# Designing an antibody Fv against a PepSY-like domain-containing protein from Catalimonadaceae

Target sequence: MRFFALTLMLSAFSLVSYGQKDIDPSAVPNVVKDAFKVEFADATDVEWELKDNHYEAEFEVNDTDYHALLDTSGKIISHKQEIEESELPAEVLTAIQNDFSDYKVDDAEKLMKDGEIYYQVELEKFLSDQEKVFSETGELRDDISYWN

Starting Fv, with each chain numbered sequentially: VH: QVQLVQSGAEVKKPGASVKVSCKASGYNFTIHFMHWVRQAPGQGLEWMGTIYPGTGKTNYAQKFQGRVSMTRDTSTSTVYMELSSLRYEDTAVYYCARGLLLLASSGSSYYNNALQYWGQGTLVTVSS VL: QSVLTQPASVSGSPGQSITISCTGTSSDVGSGNGVSWYQQHPGKAPKLMIYEDSYRPSGVSSRFSGSKSGNTASLTISGLQAEDEADYYCFSSVSKYLSVFGGGTKLTVL

Folding the sequences together gives this model.
């Protein structure tokens, strides 16, 4: 007799629960929510997460997925948006082709930090993933942490 | 509420310098590019350059390279534009304008393609 | 420096639609960077009407729409009203941190 499906359901449920850290909006300080509304007035479907004494908002603007990272005082530290692979700068695509030729771009994001634009990519090869950050000119920036 | 309040009108002689201020309030001053745009009487809008107040990094239109200096004071949330070696054709209304925070939808450019909030303008008159 | 080309003037009657063009090059309007549009009434600061080619900020009438094809961006005003009489400017990036306005278009409502 089979309860294999029930065991898999519980295992899958545990994995999903293990991966999420969304918090109730009431747990986000008003100063942070107010600063967010000022900066992203057109945002919809806002979800919040606590990350190491920072608050991350996940939201949509004009059907594009965005993320913003705010400190406890409501200062925006960085923000990013999803982009298509075709929207990566030619220099970034060239760097990927030169150094990661056997990988596919699985995800691409345009990241703003300290007035500078970066591009972060998830590179996929069969059973292997790499997360890389590039400057706008295609320089690999291993000194900059990938923003999950 | 976002506000950009500029310093008052100025009258200058040719060869002098002018420094226009723009005091920002109601938002995170350090994370938005601030642009300077001028408009001579009866003429169109002319983009002069930007400053990123968080770092003080500046970028100027080639026409103004060597004559313009943009600075900021983060303690007062104020940006400044100084134009030197003034000529009669520098007579214009000078605006500060805050860039939109959202990233461009494509390409490698930054948010400098949308000017969401504008100061009231500062008339600078260059006359002898 | 690049110049974005707009017609010097356009006109229309109340209730009609008009379109204002903004033509640049593959390195500005055609670069994939968003074009924005501004309305300016006499003696007033410009007002952002369209950003990122086609999006309206909160508070801008749905009578204003934007589009882009190749190196030409367009602002369309439907249901033309007397208060739409103003100057209109396009604005585009020419490089990472450098931008340029179009020459401007005077809209007259007859």
């Amino acid at each position: 007799m089979r309860f294999f499906a029930l065991t898999l359901m519980l295992s899958a449920f545990s994995l999903v629960s293990y991966g999420q850290k969304d918090i109730d909006p009431s747990a986000v300080p008003n100063v942070v929510k107010d600063a967010f509304k000022v900066e992203f007035a057109d945002a919809t479907d806002v979800e919040w997460e606590l990350k190491d004494n920072h608050y991350e908002a996940e939201f949509e603007v004009n059907d594009t997925d965005y993320h913003a990272l705010l400190d406890t005082s409501g200062k925006i530290i960085s923000h990013k948006q999803e982009i298509e692979e075709s929207e990566l700068p030619a220099e970034v695509l060239t760097a990927i082709q030169n150094d990661f030729s056997d990988y596919k771009v699985d995800d691409a994001e345009k990241l703003m930090k300290d007035g500078e634009i970066y591009y972060q990519v998830e590179l996929e090869k069969f059973l292997s993933d790499q997360e890389k950050v590039f400057s706008e000119t295609g320089e690999l920036r291993d000194d900059i942490s990938y923003w999950n | 509420q976002v506000q950009l309040v500029q310093s008052g009108a100025e009258v200058k002689k040719p060869g002098a310098s002018v420094k226009v201020s723009c005091k920002a309030s109601g938002y995170n001053f350090t994370i938005h590019f601030m642009h300077w745009v001028r408009q001579a009487p009866g003429q169109g809008l002319e983009w002069m350059g930007t400053i990123y107040p968080g770092t003080g990094k500046t970028n100027y239109a080639q026409k103004f390279q060597g004559r313009v200096s943009m600075t900021r004071d983060t303690s007062t949330s104020t940006v400044y534009m100084e134009l030197s070696s003034l000529r009669y054709e520098d007579t214009a209304v000078y605006y500060c304008a805050r860039g939109l925070l959202l990233l461009a939808s494509s390409g490698s450019s930054y948010y400098n393609n949308a000017l969401q909030y504008w100061g009231q303008g500062t008339l600078v008159t260059v006359s002898s | 420096q690049s110049v974005l080309t707009q017609p010097a003037s356009v006109s229309g009657s109340p209730g009609q639609s008009i379109t204002i063009s903004c033509t640049g090059t593959s390195s500005d309007v055609g670069s994939g960077n968003g074009v924005s549009w501004y309305q300016q009434h006499p003696g007033k600061a410009p007002k952002l009407m369209i950003y990122e080619d086609s999006y309206r900020p909160s508070g801008v009438s749905s009578r204003f729409s934007g589009s882009k094809s190749g190196n030409t961006a367009s602002l369309t005003i439907s249901g033309l009203q007397a208060e739409d009489e103003a100057d209109y400017y396009c604005f585009s990036s020419v490089s990472k941190y450098l931008s340029v306005f179009g020459g401007g278009t005077k809209l007259t409502v007859l």

All structures and binding effects here are computational predictions, not measurements.

## CDR-H3 and the surrounding loops

Trial 1. Up, down, or flat: predicted binding after heavy-chain S105P, in CDR-H3?

Result: Up. The serine only grazes target Q81, I83 and E87, and the proline only Q81. Nearby, heavy-chain L101 gains packing on target I76, and heavy-chain L103 a backbone hydrogen bond to target Y66. Proline restricts the backbone, so it may help by shaping the loop. S105P joins the reference, the best design so far.

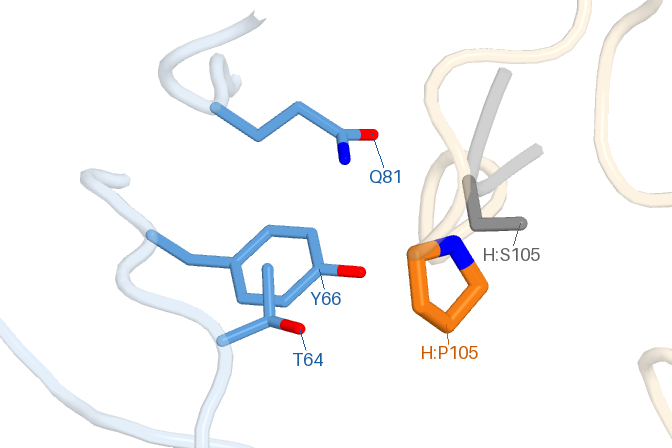
Heavy-chain S105P near target T64, Y66 and Q81, with the old side chain gray, the new one orange and target residues blue. In every panel, a dashed line is a polar contact in that particular model; the text goes by what most predictions agree on, which may be fewer bonds.

Trial 2. Hypothetically, would heavy-chain F33Y+Y52N+L101F, one change in each heavy-chain CDR, make this binder worse or better at binding the target?

Result: Worse, by prediction. In the reference, F33 rests on target G115, Y52 on target D114 and G115, and L101 against target F40, I76 and H79. The variant cannot be placed reliably. An added hydroxyl, a lost ring or extra bulk could each disturb this packing, and the trial cannot separate them.

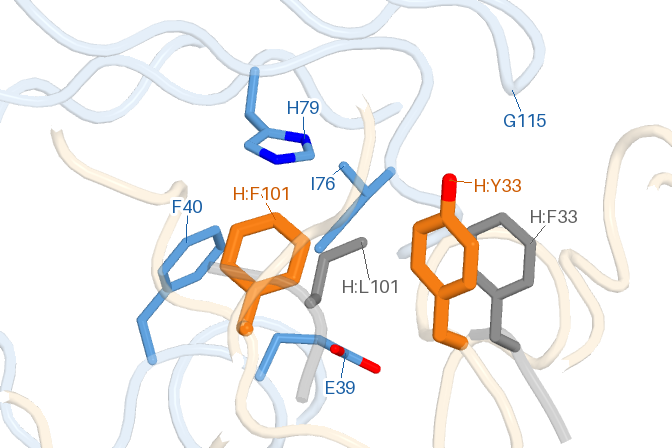
Heavy-chain L101F and F33Y with target E39, F40, I76, H79 and G115.

Trial 3. Is predicted binding diminished in the heavy-chain T30D+A104P variant, altered in CDR-H1 and CDR-H3?

Result: No; it is enhanced. T30 has no lasting contact, while D30 brings a negative charge just within reach of target K75. P104, like the alanine, brushes target Q81 and K110, and now also Y66. Heavy-chain L103 gains a backbone hydrogen bond to target Q81, and packing shifts among the loop's leucines. Charge attraction or a stiffer loop could be responsible. Both changes are kept.

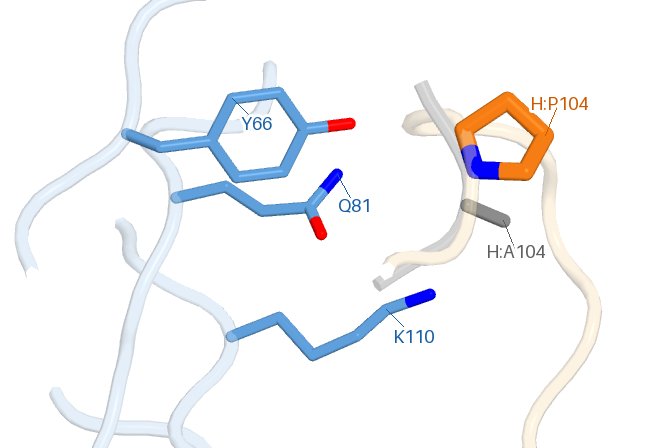
Heavy-chain A104P with target Y66, Q81 and K110.

Trial 4. Is predicted binding preserved in the light-chain S58T variant, in CDR-L2?

Result: No, it's reduced. Threonine forms a hydrogen bond with target D42, which the serine hardly reaches. Meanwhile heavy-chain L103 gains packing on target M112 but loses its backbone bond to target Q81. That exchange may be the cost, though the contacts give no clear answer. S58 stays.

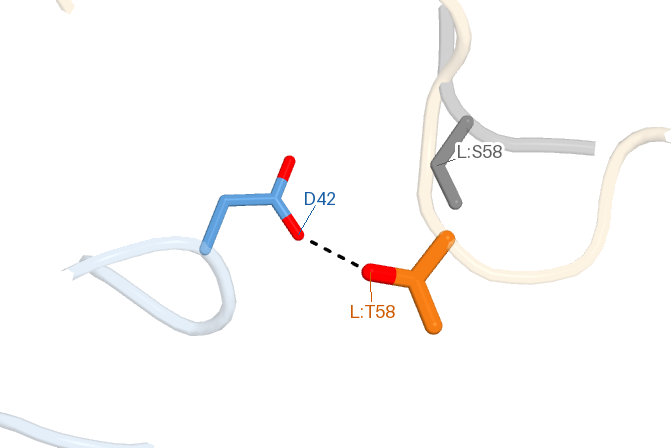
Light-chain S58T beside target D42.

Trial 5. Which direction does predicted binding move with heavy-chain L103I, in CDR-H3?

Result: Downward. The leucine's backbone hydrogen-bonds to target Y66 and Q81, whereas isoleucine loses both bonds and packs against target K110. Isoleucine branches closer to the backbone, which may hinder the conformation those bonds need. L103 stays.

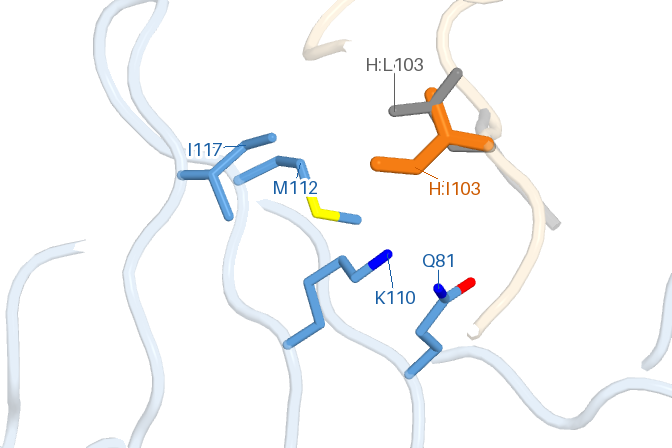
Heavy-chain L103I with target Q81, K110, M112 and I117.

## CDR-H1 and the stem of CDR-H3

Trial 6. Up, down, or flat: predicted binding after heavy-chain N28D, in CDR-H1?

Result: Up. Aspartate retains the asparagine's packing and backbone hydrogen bond with target E39. It adds packing and a salt bridge with target K75, plus a hydrogen bond to the backbone of target I76. A similarly sized, negative side chain seems to suit this spot, even though heavy-chain Y111 loses a bond to the backbone of target I117. N28D enters the reference.

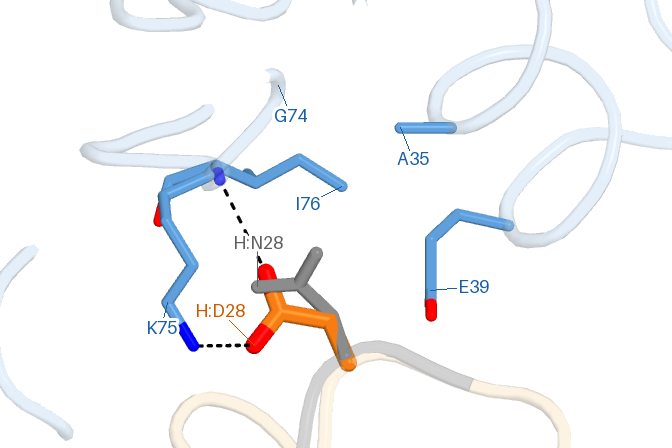
Heavy-chain N28D with target A35, E39, G74, K75 and I76.

Trial 7. Hypothetically, would heavy-chain I31F+H32Y+L102F, in CDR-H1 and CDR-H3, make binding worse or better?

Result: Much worse, as modelled. In the reference, I31 packs on target E39 and I76, H32 packs on and hydrogen-bonds to target E39, and L102 lies against target F40, Y66 and H79. No dependable pose emerges for the variant. Each replacement is larger, so crowding is plausible, but no single change can be blamed.

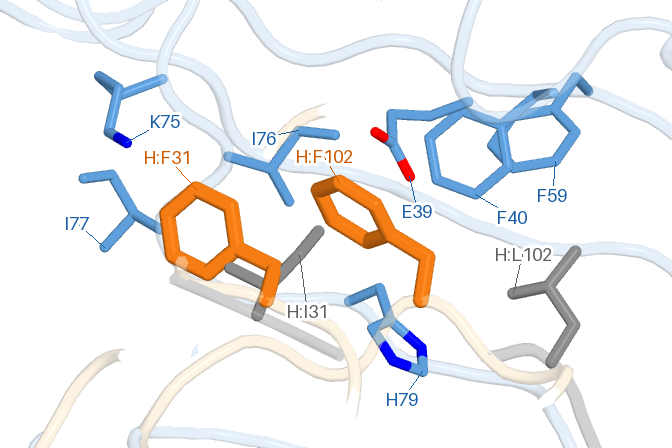
Heavy-chain L102F and I31F, laid onto the reference pose, with target E39, F40, F59, K75, I76, I77 and H79.

Trial 8. Is predicted binding diminished in the heavy-chain Q116D variant, at the base of CDR-H3?

Result: No; it is enhanced. Neither the glutamine nor the shorter, negative aspartate makes steady contact with the target, so the contacts do not explain the gain. Q116D is carried forward.

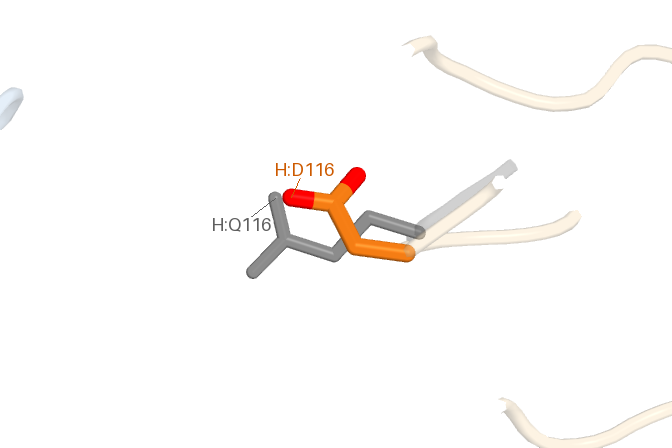
Heavy-chain Q116D, with no target residue close enough to be drawn.

Trial 9. Is predicted binding preserved in the heavy-chain D30A variant, in CDR-H1?

Result: Yes, essentially preserved. In the current reference, D30 forms a salt bridge with target K75. Alanine makes no lasting contact, and heavy-chain D28 loses its bridge to that lysine too. New contacts from heavy-chain L103 to target L111 and from light-chain Y55 to the backbone of target N62 may compensate, or the bridges may be worth little. The reference keeps D30.

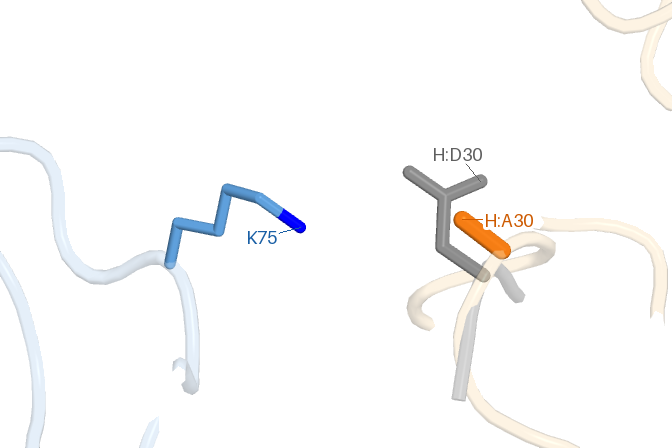
Heavy-chain D30A beside target K75.

## The target's 112–117 hairpin and I76

Trial 10. Which direction does predicted binding move with heavy-chain Y111F, in CDR-H3?

Result: Nowhere; it stays about flat. Tyrosine packs on target M112, E116 and I117 and hydrogen-bonds to the I117 backbone. Phenylalanine, lacking the hydroxyl, only skims I117. Those contacts appear dispensable, although Y111 remains in the reference.

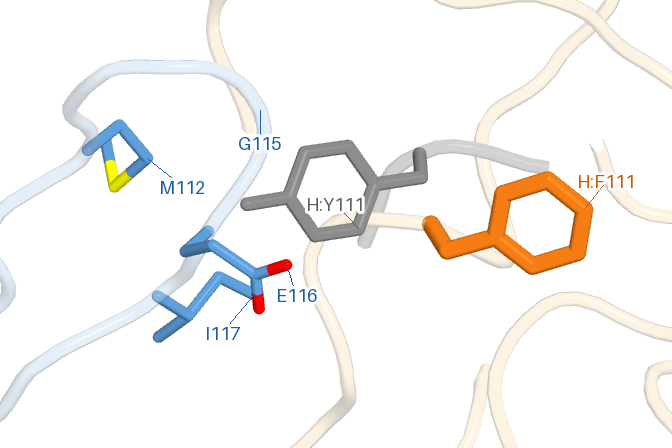
Heavy-chain Y111F with target M112, G115, E116 and I117.

Trial 11. Up, down, or flat: predicted binding after heavy-chain I31V, in CDR-H1, together with light-chain V94A+S99M, in CDR-L3?

Result: Up. The smaller valine keeps isoleucine's packing on target I76 but gives up target E39, against which heavy-chain D28 now packs. Neither light-chain position touches the target steadily before or after, yet nearby light-chain K96 gains a salt bridge with target E116. The benefit could come from either loop, and all three changes are kept.

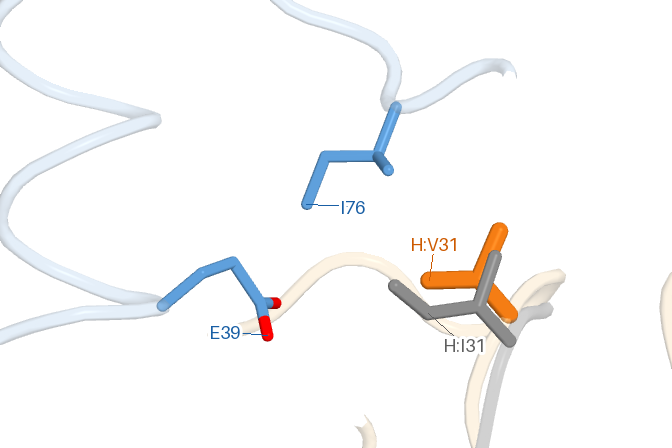
Heavy-chain I31V with target E39 and I76.

Trial 12. Hypothetically, would heavy-chain Y52W, in CDR-H2, make binding worse or better?

Result: Much worse, by prediction. Tyrosine lies against target D114 and G115, where glycine's lack of a side chain lets a ring approach closely. With tryptophan, the complex has no reliable pose. The Y52N-containing variant also fares poorly, which suggests a fit particular to tyrosine's size and shape. Y52 stays.

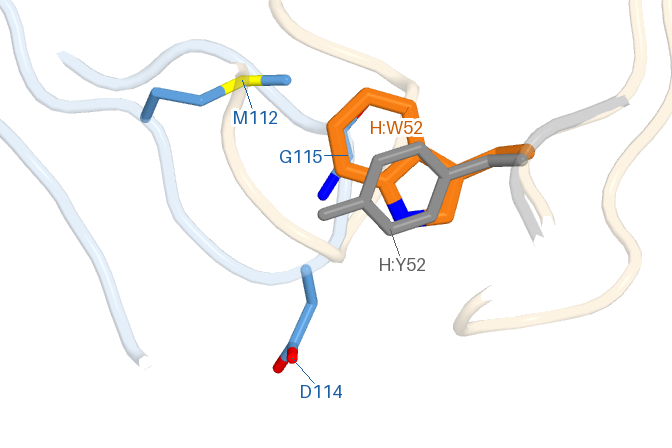
Heavy-chain Y52W, laid onto the reference pose, with target M112, D114 and G115.

## The CDR-H3 leucines and outlying charges

Trial 13. Is predicted binding diminished in the variant combining heavy-chain L101P, in CDR-H3, with light-chain K96R, in CDR-L3?

Result: Yes, greatly diminished. Leucine packs on target F40, I76 and H79, but proline reaches only F40. Lysine forms salt bridges with target E116 and E136, while arginine holds only E136. Heavy-chain Y111 also loses contact with target M112 and G115. Either change could do the damage, and neither is kept.

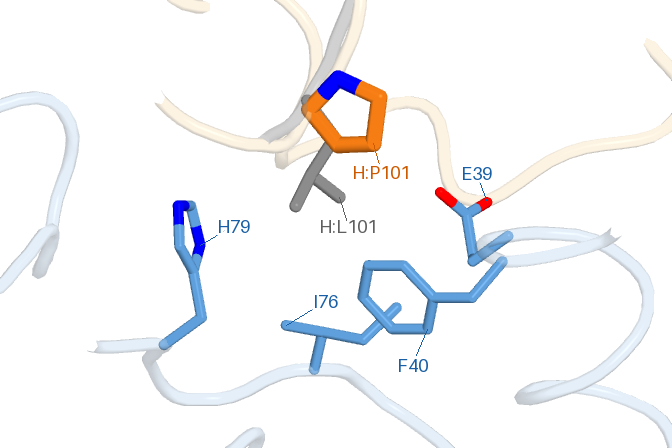
Heavy-chain L101P with target E39, F40, I76 and H79.

Trial 14. Is predicted binding preserved in the heavy-chain D30T+L103R variant, altered in CDR-H1 and CDR-H3?

Result: No, it's sharply reduced. T30 replaces a salt bridge to target K75 with a hydrogen bond, and heavy-chain D28 loses its bridge as well. L103 packs on target K110, M112 and I117; arginine still makes backbone hydrogen bonds but loses that packing and puts positive charge beside K110. Since D30A is tolerated, L103R is the likelier cause, though it is not tested alone. Both changes are dropped.

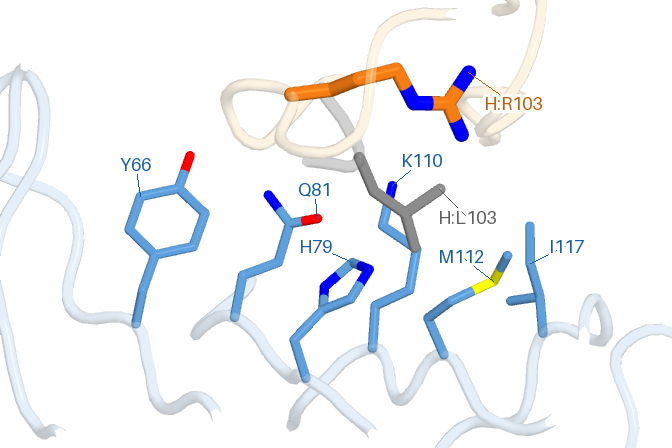
Heavy-chain L103R with target Y66, H79, Q81, K110, M112 and I117.

Trial 15. Which direction does predicted binding move with heavy-chain L102G, in CDR-H3?

Result: Steeply downward. Leucine nestles among target F40, F59, V61, Y66 and H79, while glycine just brushes Y66 and H79. Neighbouring heavy-chain L103 and P104 lose backbone hydrogen bonds to target H79 and K110, respectively. Removing the side chain probably both empties a hydrophobic pocket and loosens the loop. L102 stays.

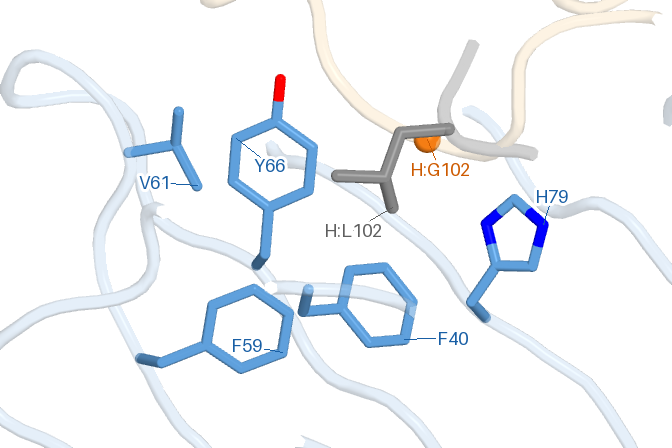
Heavy-chain L102G with target F40, F59, V61, Y66 and H79.

## What the target wants from a binder

The best design is the reference from trial 11, carrying heavy-chain N28D+T30D+I31V+A104P+S105P+Q116D and light-chain V94A+S99M. It has a confidently modelled interface and is predicted to bind far better than the starting Fv.

Final sequence: VH: QVQLVQSGAEVKKPGASVKVSCKASGYDFDVHFMHWVRQAPGQGLEWMGTIYPGTGKTNYAQKFQGRVSMTRDTSTSTVYMELSSLRYEDTAVYYCARGLLLLPPSGSSYYNNALDYWGQGTLVTVSS VL: QSVLTQPASVSGSPGQSITISCTGTSSDVGSGNGVSWYQQHPGKAPKLMIYEDSYRPSGVSSRFSGSKSGNTASLTISGLQAEDEADYYCFSSASKYLMVFGGGTKLTVL

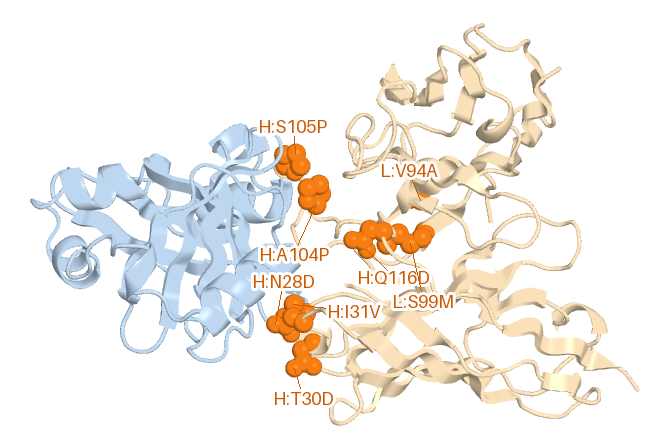
The whole final complex, with the target pale blue, the binder pale orange and side chains that differ from the start as orange spheres.

The predictions favor leucines at heavy-chain 101–103 as the core of the interface. L102 fills the largely aromatic target pocket around F40 and Y66, L101 covers target F40, I76 and H79, and L103 combines backbone hydrogen bonds with packing on target K110, M112 and I117. Proline is favored at heavy-chain 105 and fits at 104, perhaps by steadying this loop.

Around that core, they favor heavy-chain Y52 against target D114 and G115, a modest aliphatic residue at heavy-chain 31 against target I76, and aspartate at heavy-chain 28 near target K75. Light-chain K96 complements target E116 and E136, though its contribution is not isolated. Aspartate at heavy-chain 116 helps without steady contact, while heavy-chain D30 and the Y111 hydroxyl appear optional.

The predictions disfavor glycine at heavy-chain 102, isoleucine at 103 and tryptophan at 52, as well as threonine at light-chain 58, despite its added hydrogen bond. Combined changes also argue, less directly, against bulkier aromatics at the packed positions, proline at heavy-chain 101 and positive charge beside target K110.